Biochemist: Which surface of the target does this 89-residue minibinder cover? The target is a LytTR family transcriptional regulator DNA-binding domain-containing protein from Brevibacillus.

Target sequence: MSETIKITGIRVENGKVIEYRDFLFNDIYFVTSFRPPNSSTRILIFHTRYGEFQQVNTLDGIKNAWRDYGFLSLDTVNVVNVQAIVRIEEHMDQILAFFPDGTSTTISRKKYRKLKKTLGQITGDSK

Starting binder: MSKKEEYEKKIKKALSLIKALKKAEDPSAAAVIIVYIKDFLEDAIKLTKDKKLRKKLKKLKEKTAKVGDNVKIKAKELESYLIKEILSN

Here is the predicted structure of the unmutated complex.
């Protein structure tokens, strides 16, 4: 199971290192990325049960490697631990997947249409 | 607020991260720290008009980009350079 795979991430705030943390795949809700203004390097943001942690990598770099562990790209902006989704909301402008801590990330309409059965089971499992 | 104050804040943040780089035991953490150091140095470069200082900042950024193995030794060199060449001006 993925619970034995460890990721080391770092929290940096206002130019200071705040915390190192090792966490497991099961601790991750979803992953996004950004590129610092003056850099060609992308940084992953792991949105975890412990908060946000960073690592140098790309969403494309983990997208295929993590597929067998229940992670899927649901929009170009993310790679999502599908088993961690607790609710999906359809809005006029976007579709959102929510996680236990109230954070959310987007699902593209194309991916939602393709995965409707799987994602519908999560939506239908409320209570 | 002022460009001088903004410049000094960027240099202080870069120095803080260089000091953290000396203590980094994990390569993944070091990689993130290096990206942020380079980012703050580029901001500082954009904030100074002094050609000599700008060249020294670009050299420090280049040295930071070349940190690979021996992170602690390289971080000490970055710190020494920043203190002696950047802060002495």
């Amino acid at each position: 199971m993925s619970e034995t795979i460890k990721i080391t991430g770092i929290r940096v705030e206002n130019g200071k290192v705040i915390e190192y943390r090792d966490f497991l795949f099961n601790d991750i809700y979803f992953v996004t990325s950004f590129r610092p203004p003056n850099s060609s390097t992308r940084i992953l943001i792991f949105h975890t049960r412990y908060g946000e942690f960073q690592q140098v990598n790309t969403l494309d770099g983990i997208k295929n490697a993590w597929r067998d562990y229940g992670f899927l790209s649901l929009d170009t902006v993310n790679v999502v631990n599908v088993q961690a989704i607790v609710r999906i909301e359809e809005h006029m402008d976007q579709i959102l997947a929510f996680f236990p801590d109230g954070t959310s990330t987007t699902i593209s309409r194309k991916k939602y249409r393709k995965l409707k059965k799987t994602l519908g089971q999560i939506t239908g499992d409320s209570k | 607020m002022s460009k001088k104050e903004e410049y000094e804040k960027k240099i202080k943040k870069a120095l803080s991260l260089i000091k953290a780089l000396k203590k980094a035991e994990d390569p993944s953490a070091a990689a993130v720290i290096i990206v942020y150091i380079k980012d703050f140095l580029e901001d500082a470069i954009k904030l100074t008009k002094d050609k000599k200082l700008r060249k020294k900042l670009k050299k420090l950024k280049e040295k930071t980009a070349k940190v690979g193995d021996n992170v602690k030794i390289k971080a000490k060199e970055l710190e020494s350079y920043l203190i002696k060449e950047i802060l002495s001006n």

Structural biologist: It covers several strands and two loops. The binder's first helix lies against the target's Asn14–Gly15 loop and Val17. Its second crosses target Ile10, Ile43 and Gln54 to Val56, then reaches the loop carrying Asn38. All the structures and effects here come from computed predictions, and none is measured.

Biochemist: With that design as the running best, how does the binder candidate Ala20Glu+Glu25Leu+Ala31Gly+Lys46Arg rank?

Structural biologist: The running best is predicted to bind more strongly. Glu20 still meets target Val17, and Leu25 finds no steady partner. Gly31 nearly loses target Val56, Arg46 drops the hydrogen bond to target Asn38, and the first helix loses contact with the Asn14–Gly15 loop. No single mutation can be blamed.

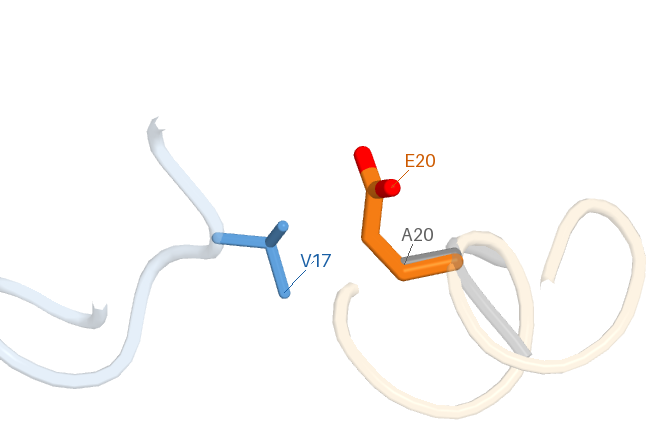
Ala20Glu beside target Val17, with the old side chain gray, the new one orange and target residues blue. The close-ups each come from a single predicted structure, whose polar contacts are dashed; the text goes by what most predictions agree on, which may be fewer bonds.

Biochemist: Does Ser28Gln give better affinity?

Structural biologist: No, predicted affinity is about equal, so Ser28 stays. Either side chain rests against target Gln55, and the longer amide finds no new partner.

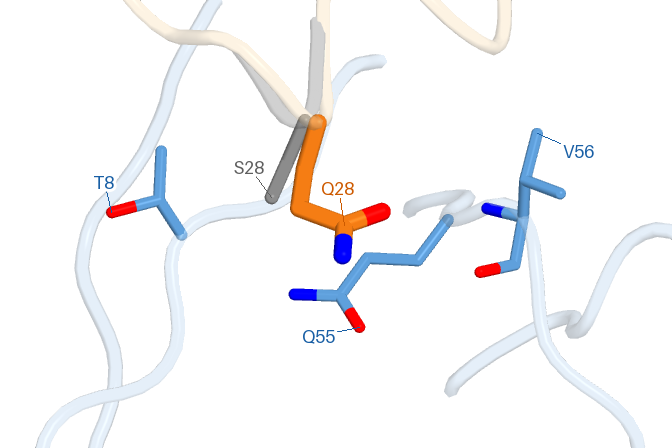
Ser28Gln with target Thr8, Gln55 and Val56.

Biochemist: What's the binding outcome of Lys13Met+Ser16Asn+Ala24Ile+Asp26Asn?

Structural biologist: A predicted improvement, and this becomes the running best. Met13 keeps the contacts with target Asn14 and Gly15, while Asn16 only grazes Gly15. In the binder's loop, Ile24 sits against target Tyr20, which alanine hardly reached, and Asn26 adds a hydrogen bond to target Thr8. Binder Leu17 also picks up target Lys16. Nonpolar contact with the ring and the extra bond plausibly help, but the four mutations share the credit.

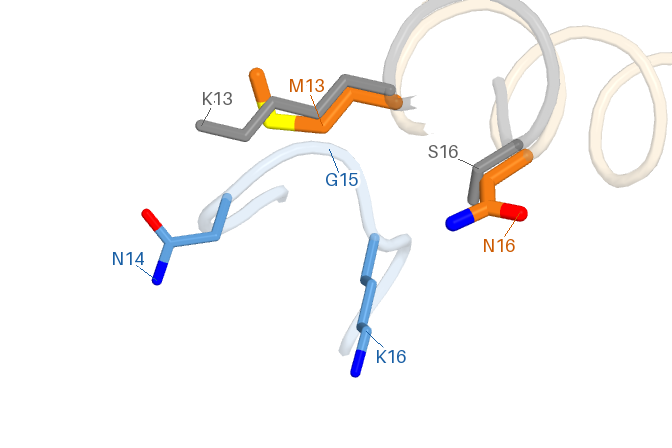
Lys13Met and Ser16Asn with target Asn14, Gly15 and Lys16.

Biochemist: Is Met13Leu+Ser28Tyr+Ala31Phe+Asp39Gln expected to enhance or reduce affinity?

Structural biologist: It's expected to reduce it. Tyr28 gains a backbone hydrogen bond with target Val56, which Phe31 also touches, but Leu13 loses target Asn14. Gln39 gives up all of aspartate's hydrogen bonds to target Asn38, and binder Glu42 and Asp43 lose that residue too. I suspect those losses outweigh the gains.

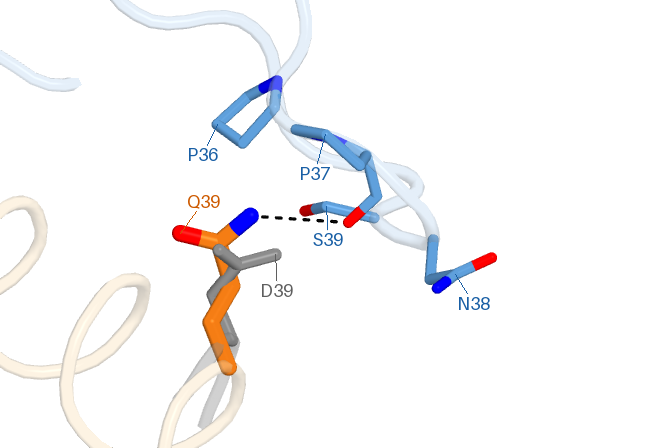
Asp39Gln beside target Pro36, Pro37, Asn38 and Ser39.

Biochemist: Where does Ala20Gly+Ala31Gly+Tyr36Met+Lys46Val stand relative to the running best?

Structural biologist: Far behind in the prediction, with no reliable placement on the target. In the running best, binder Tyr36 lies against target Val12 and Ile43 and hydrogen-bonds to Gln54. Methionine lacks its ring and hydroxyl, valine cannot make Lys46's bond to target Asn38, and glycines tend to loosen helices. Any of these could contribute.

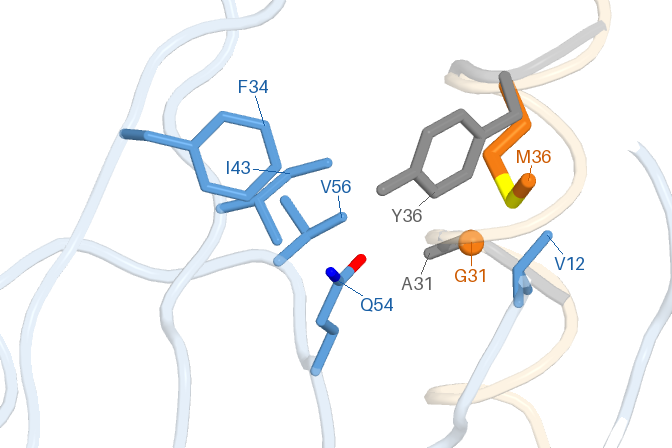
Tyr36Met and Ala31Gly laid onto the earlier pose, with target Val12, Ile43, Gln54 and Val56.

Biochemist: How does Leu17Asn+Ala31Val+Tyr36Phe+Glu42Trp rank?

Structural biologist: The running best is predicted to be much stronger, and this candidate has no dependable pose to inspect. Phe36 lacks the hydroxyl for bonding to target Gln54, and Asn17 puts a polar group where leucine covered target Gly15 and Lys16. Val31 and Trp42 add bulk near target Val56 and Asn38. I can't separate their effects.

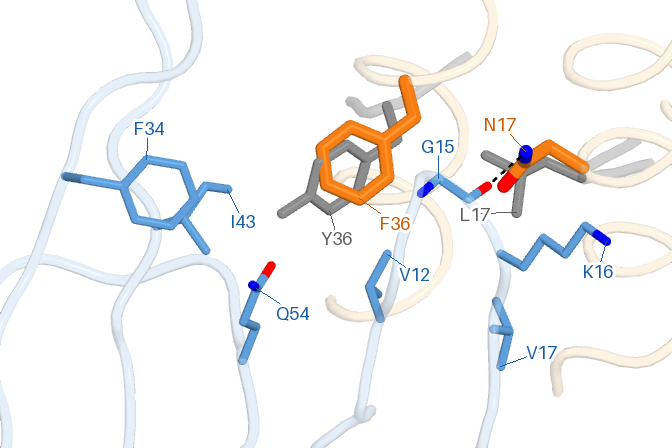
Tyr36Phe and Leu17Asn with target Val12, Gly15, Lys16, Ile43 and Gln54.

Biochemist: Does Phe40Tyr improve affinity?

Structural biologist: No, the computed affinity is about the same, and Phe40 stays. The ring on the second helix still covers target Gly15, and the new hydroxyl bonds to that glycine's backbone. Perhaps the bond merely replaces one with water.

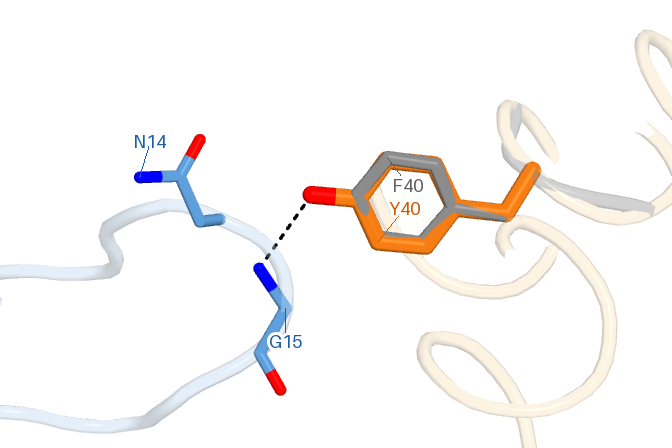
Phe40Tyr beside target Asn14 and Gly15.

Biochemist: What does Asp39Asn do to binding?

Structural biologist: The prediction is a reduction. Binder Asp39 makes several hydrogen bonds with target Asn38, including one to its backbone. Asn39 only brushes Pro37 and Asn38, and binder Ala29 loses target Tyr20. The two side chains are nearly the same size, so I infer that this loop favors a charged carboxylate with two accepting oxygens.

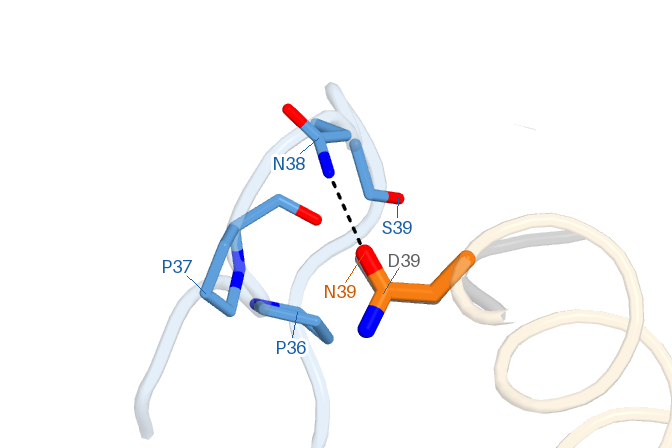
Asp39Asn with target Pro36, Pro37, Asn38 and Ser39.

Biochemist: Should Leu17Phe+Phe40Leu+Asp43Leu+Lys46Pro enhance or reduce affinity?

Structural biologist: It's expected to reduce it sharply. Phe17 reaches target Val12 and Val17, but Leu40 loses target Gly15, and binder Met13 comes away from the same loop. Leu43 and Pro46 give up two hydrogen bonds to target Asn38, and proline may also disrupt the second helix.

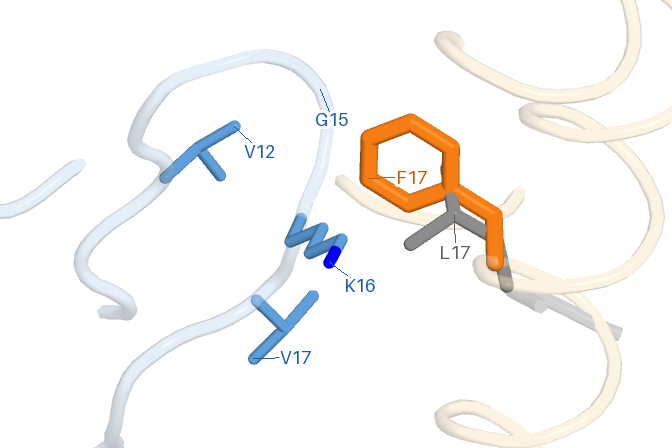
Leu17Phe with target Val12, Gly15, Lys16 and Val17.

Biochemist: Where does Val32Ile+Tyr36Ala+Asp39Gln+Asp43Gly stand?

Structural biologist: Far behind the running best, as modelled, and without a credible pose. Ala36 removes the ring that lay on target Val12 and Ile43, while Gln39 and Gly43 remove two carboxylates that bonded to target Asn38. Stripping both patches probably leaves little to hold the helix, whatever Ile32 does.

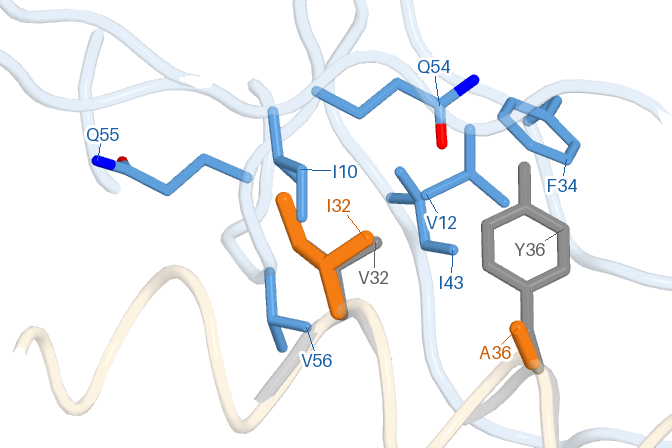
Val32Ile and Tyr36Ala laid onto the earlier pose, with target Ile10, Val12, Ile43 and Gln54.

Biochemist: How does Met13Lys+Leu17Lys+Asn26Ser+Asp39Glu compare?

Structural biologist: The running best is predicted to bind far more strongly, and the candidate's placement is uncertain. Lys13 was in the starting design, but Lys17 puts a charge where leucine met target Gly15. Ser26 may be too short to bond to target Thr8, and Glu39 carries its carboxylate one carbon farther out, perhaps overshooting target Asn38.

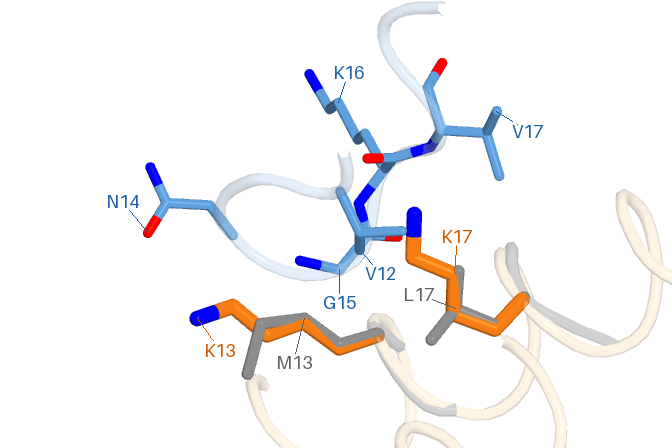
Leu17Lys and Met13Lys laid onto the earlier pose, with target Asn14, Gly15, Lys16 and Val17.

Biochemist: Does Asn16Tyr give better affinity?

Structural biologist: No, much poorer predicted affinity. Asn16 only skims target Gly15, and Tyr16 has no steady contact. Its neighbors suffer, though: binder Met13 loses target Asn14, and Leu17 loses target Gly15 and Lys16. The large ring may keep the first helix from settling against that loop.

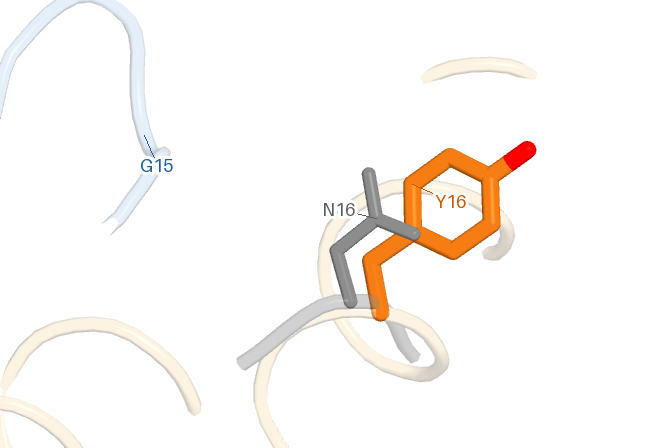
Asn16Tyr beside target Gly15.

Biochemist: What's the outcome of Tyr36Trp?

Structural biologist: An improvement in predicted binding, making this the running best. Trp36 keeps the contact with target Ile43 and a hydrogen bond to Gln54, and trades target Val12 for Phe34 and Pro36. The broader indole probably covers this nonpolar patch better while still offering a hydrogen bond donor.

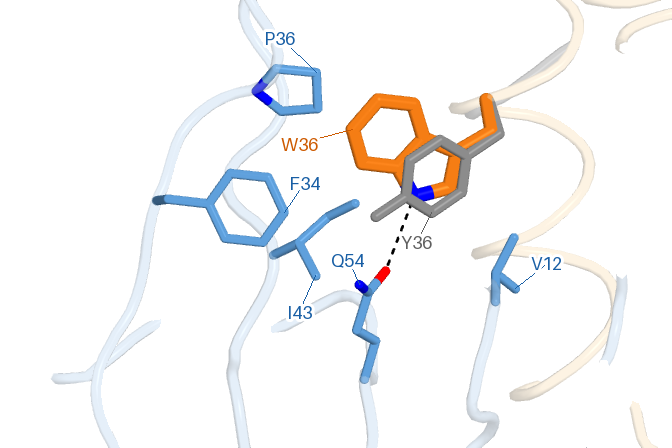
Tyr36Trp with target Val12, Phe34, Pro36, Ile43 and Gln54.

Biochemist: Is Lys19Glu+Val32Ile+Phe40Leu+Asp43Glu expected to enhance or reduce affinity?

Structural biologist: To reduce it, in the prediction. Position 19 has no steady contact either way. Ile32 adds target Ile43 and Val56, and Glu43 still bonds to target Asn38, but Leu40 loses target Gly15. The binder shifts, breaking Asn26's bond to target Thr8 and Asp39's backbone bond to Asn38. The extra contact at one position may come with a poorer fit overall.

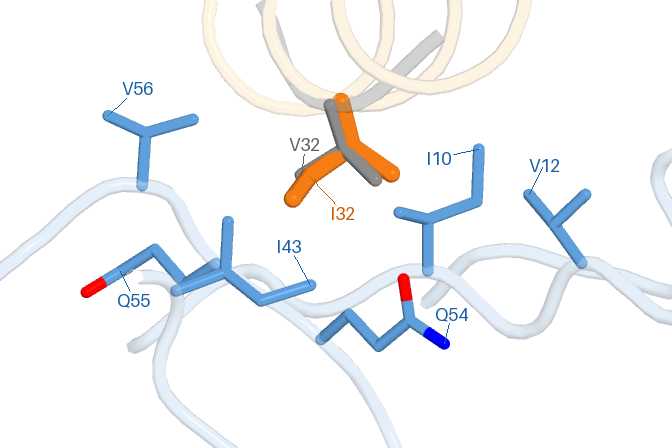
Val32Ile with target Ile10, Ile43, Gln54, Gln55 and Val56.

Biochemist: Where does Ala20Ile+Ser28Pro+Val32Ile+Trp36Phe stand?

Structural biologist: It's predicted to fall behind the running best, and it docks elsewhere. Ile20 meets target Tyr69 and Pro28 meets target Ile88, while Ile32 and Phe36 lie around target Leu74. Phenylalanine's side chain cannot bond to target Gln54, which may contribute to the move. The new contacts say little about the original site.

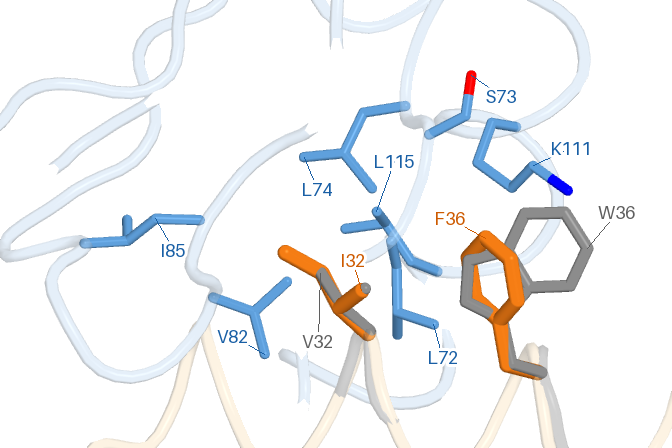
Val32Ile and Trp36Phe with the old binder laid onto the new pose, near target Leu72, Leu74, Val82, Lys111 and Leu115.

Biochemist: How does Lys23Leu+Ser28Lys+Val32Ile+Asp39Glu rank?

Structural biologist: The running best is predicted to be far stronger, and no trustworthy pose emerges. Lys23 and Ser28 had little or no contact to lose. Val32 sat against target Ile10, Gln54 and Gln55, and Asp39 held target Asn38. Enlarging both could spoil the fit, though neither is isolated here.

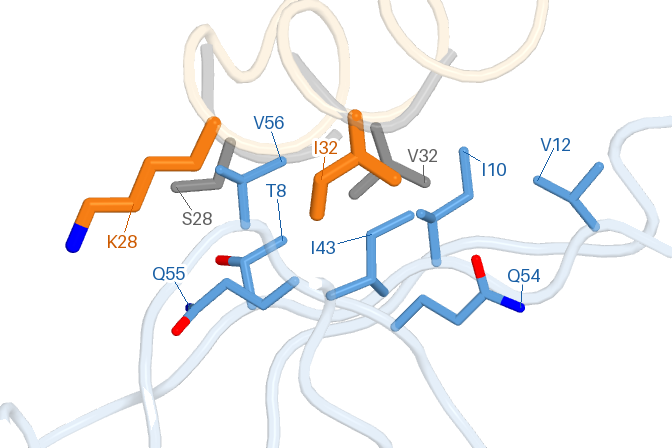
Val32Ile and Ser28Lys laid onto the earlier pose, with target Thr8, Ile10, Gln54 and Gln55.

Biochemist: Does Ala31Tyr raise affinity?

Structural biologist: No, predicted affinity is poorer. Both side chains touch target Val56, so the ring adds bulk without a new partner. The contacts don't otherwise explain the drop.

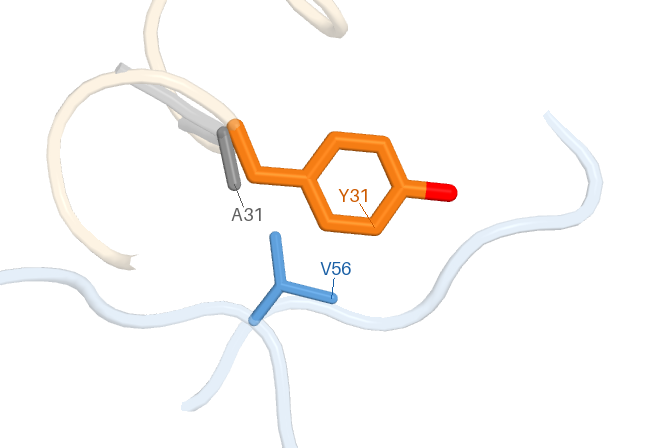
Ala31Tyr beside target Val56.

Biochemist: What's the outcome of Leu17Ala+Glu25Phe+Phe40Gln+Asp43Glu?

Structural biologist: A large predicted reduction, with the binder's position unresolved. Leu17 and Phe40 covered target Gly15 from different helices. Glycine has no side chain, so large nonpolar groups can lie close to its backbone. Losing both may uncover the loop, although Phe25 and Glu43 could matter too.

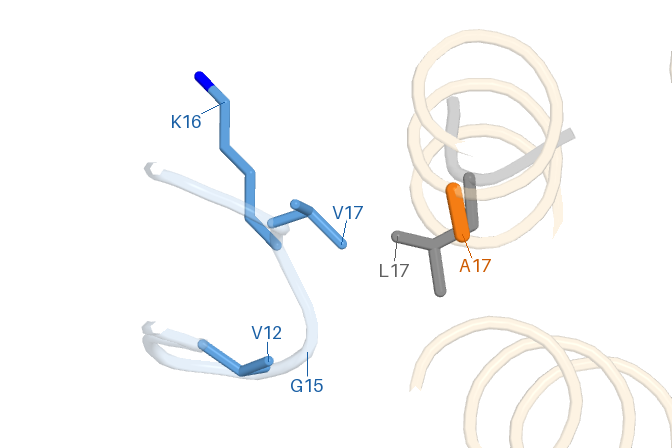
Leu17Ala with target Val12, Gly15, Lys16 and Val17.

Biochemist: Is Glu25Val expected to enhance or reduce affinity?

Structural biologist: The expectation is a reduction. In the binder's loop, both residues only graze target Tyr20, so the contacts offer no explanation.

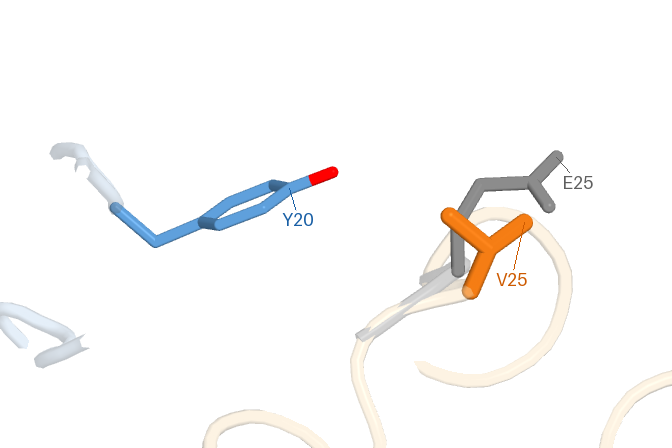
Glu25Val beside target Tyr20.

Biochemist: Which design comes out best overall?

Structural biologist: The one carrying Lys13Met+Ser16Asn+Ala24Ile+Asp26Asn+Tyr36Trp. It's predicted to bind far better than the starting design, with a confidently modelled interface.

Its sequence: MSKKEEYEKKIKMALNLIKALKKIENPSAAAVIIVWIKDFLEDAIKLTKDKKLRKKLKKLKEKTAKVGDNVKIKAKELESYLIKEILSN

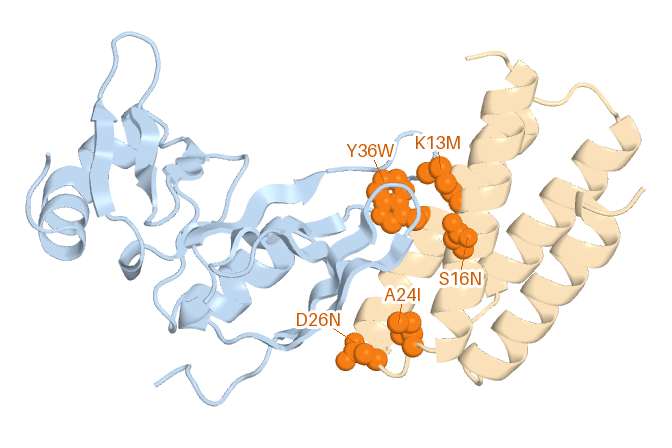
The final complex, with the target pale blue, the binder pale orange and side chains that differ from the start as orange spheres.

Biochemist: So what does this target want from a binder?

Structural biologist: On the second helix, the predictions favor a large aromatic hydrogen bond donor at position 36, with tryptophan ahead of tyrosine, for target Phe34, Pro36, Ile43 and Gln54. They also favor aspartate at 39 for target Asn38, where even asparagine falls short. Both preferences rest on single mutations. Binder Asp43 and Lys46 add bonds to Asn38, and Ala29, Ala31, Val32, Ile33 and Val35 form a compact nonpolar face against the strands.

Around target Gly15, the favored design uses Met13, Leu17 and an aromatic ring at 40, where phenylalanine and tyrosine look equivalent. Binder Ile24 covers target Tyr20 and Asn26 bonds to target Thr8, though their benefit appears only within a group of mutations.

The predictions argue against tyrosine at 16 or 31 and valine at 25. Every candidate with Ile32, or with methionine, phenylalanine or alanine at 36, also ranks lower, but always alongside other mutations. Overall, they favor keeping both target loops engaged and adding bulk only where it reaches new target surface without displacing its neighbors.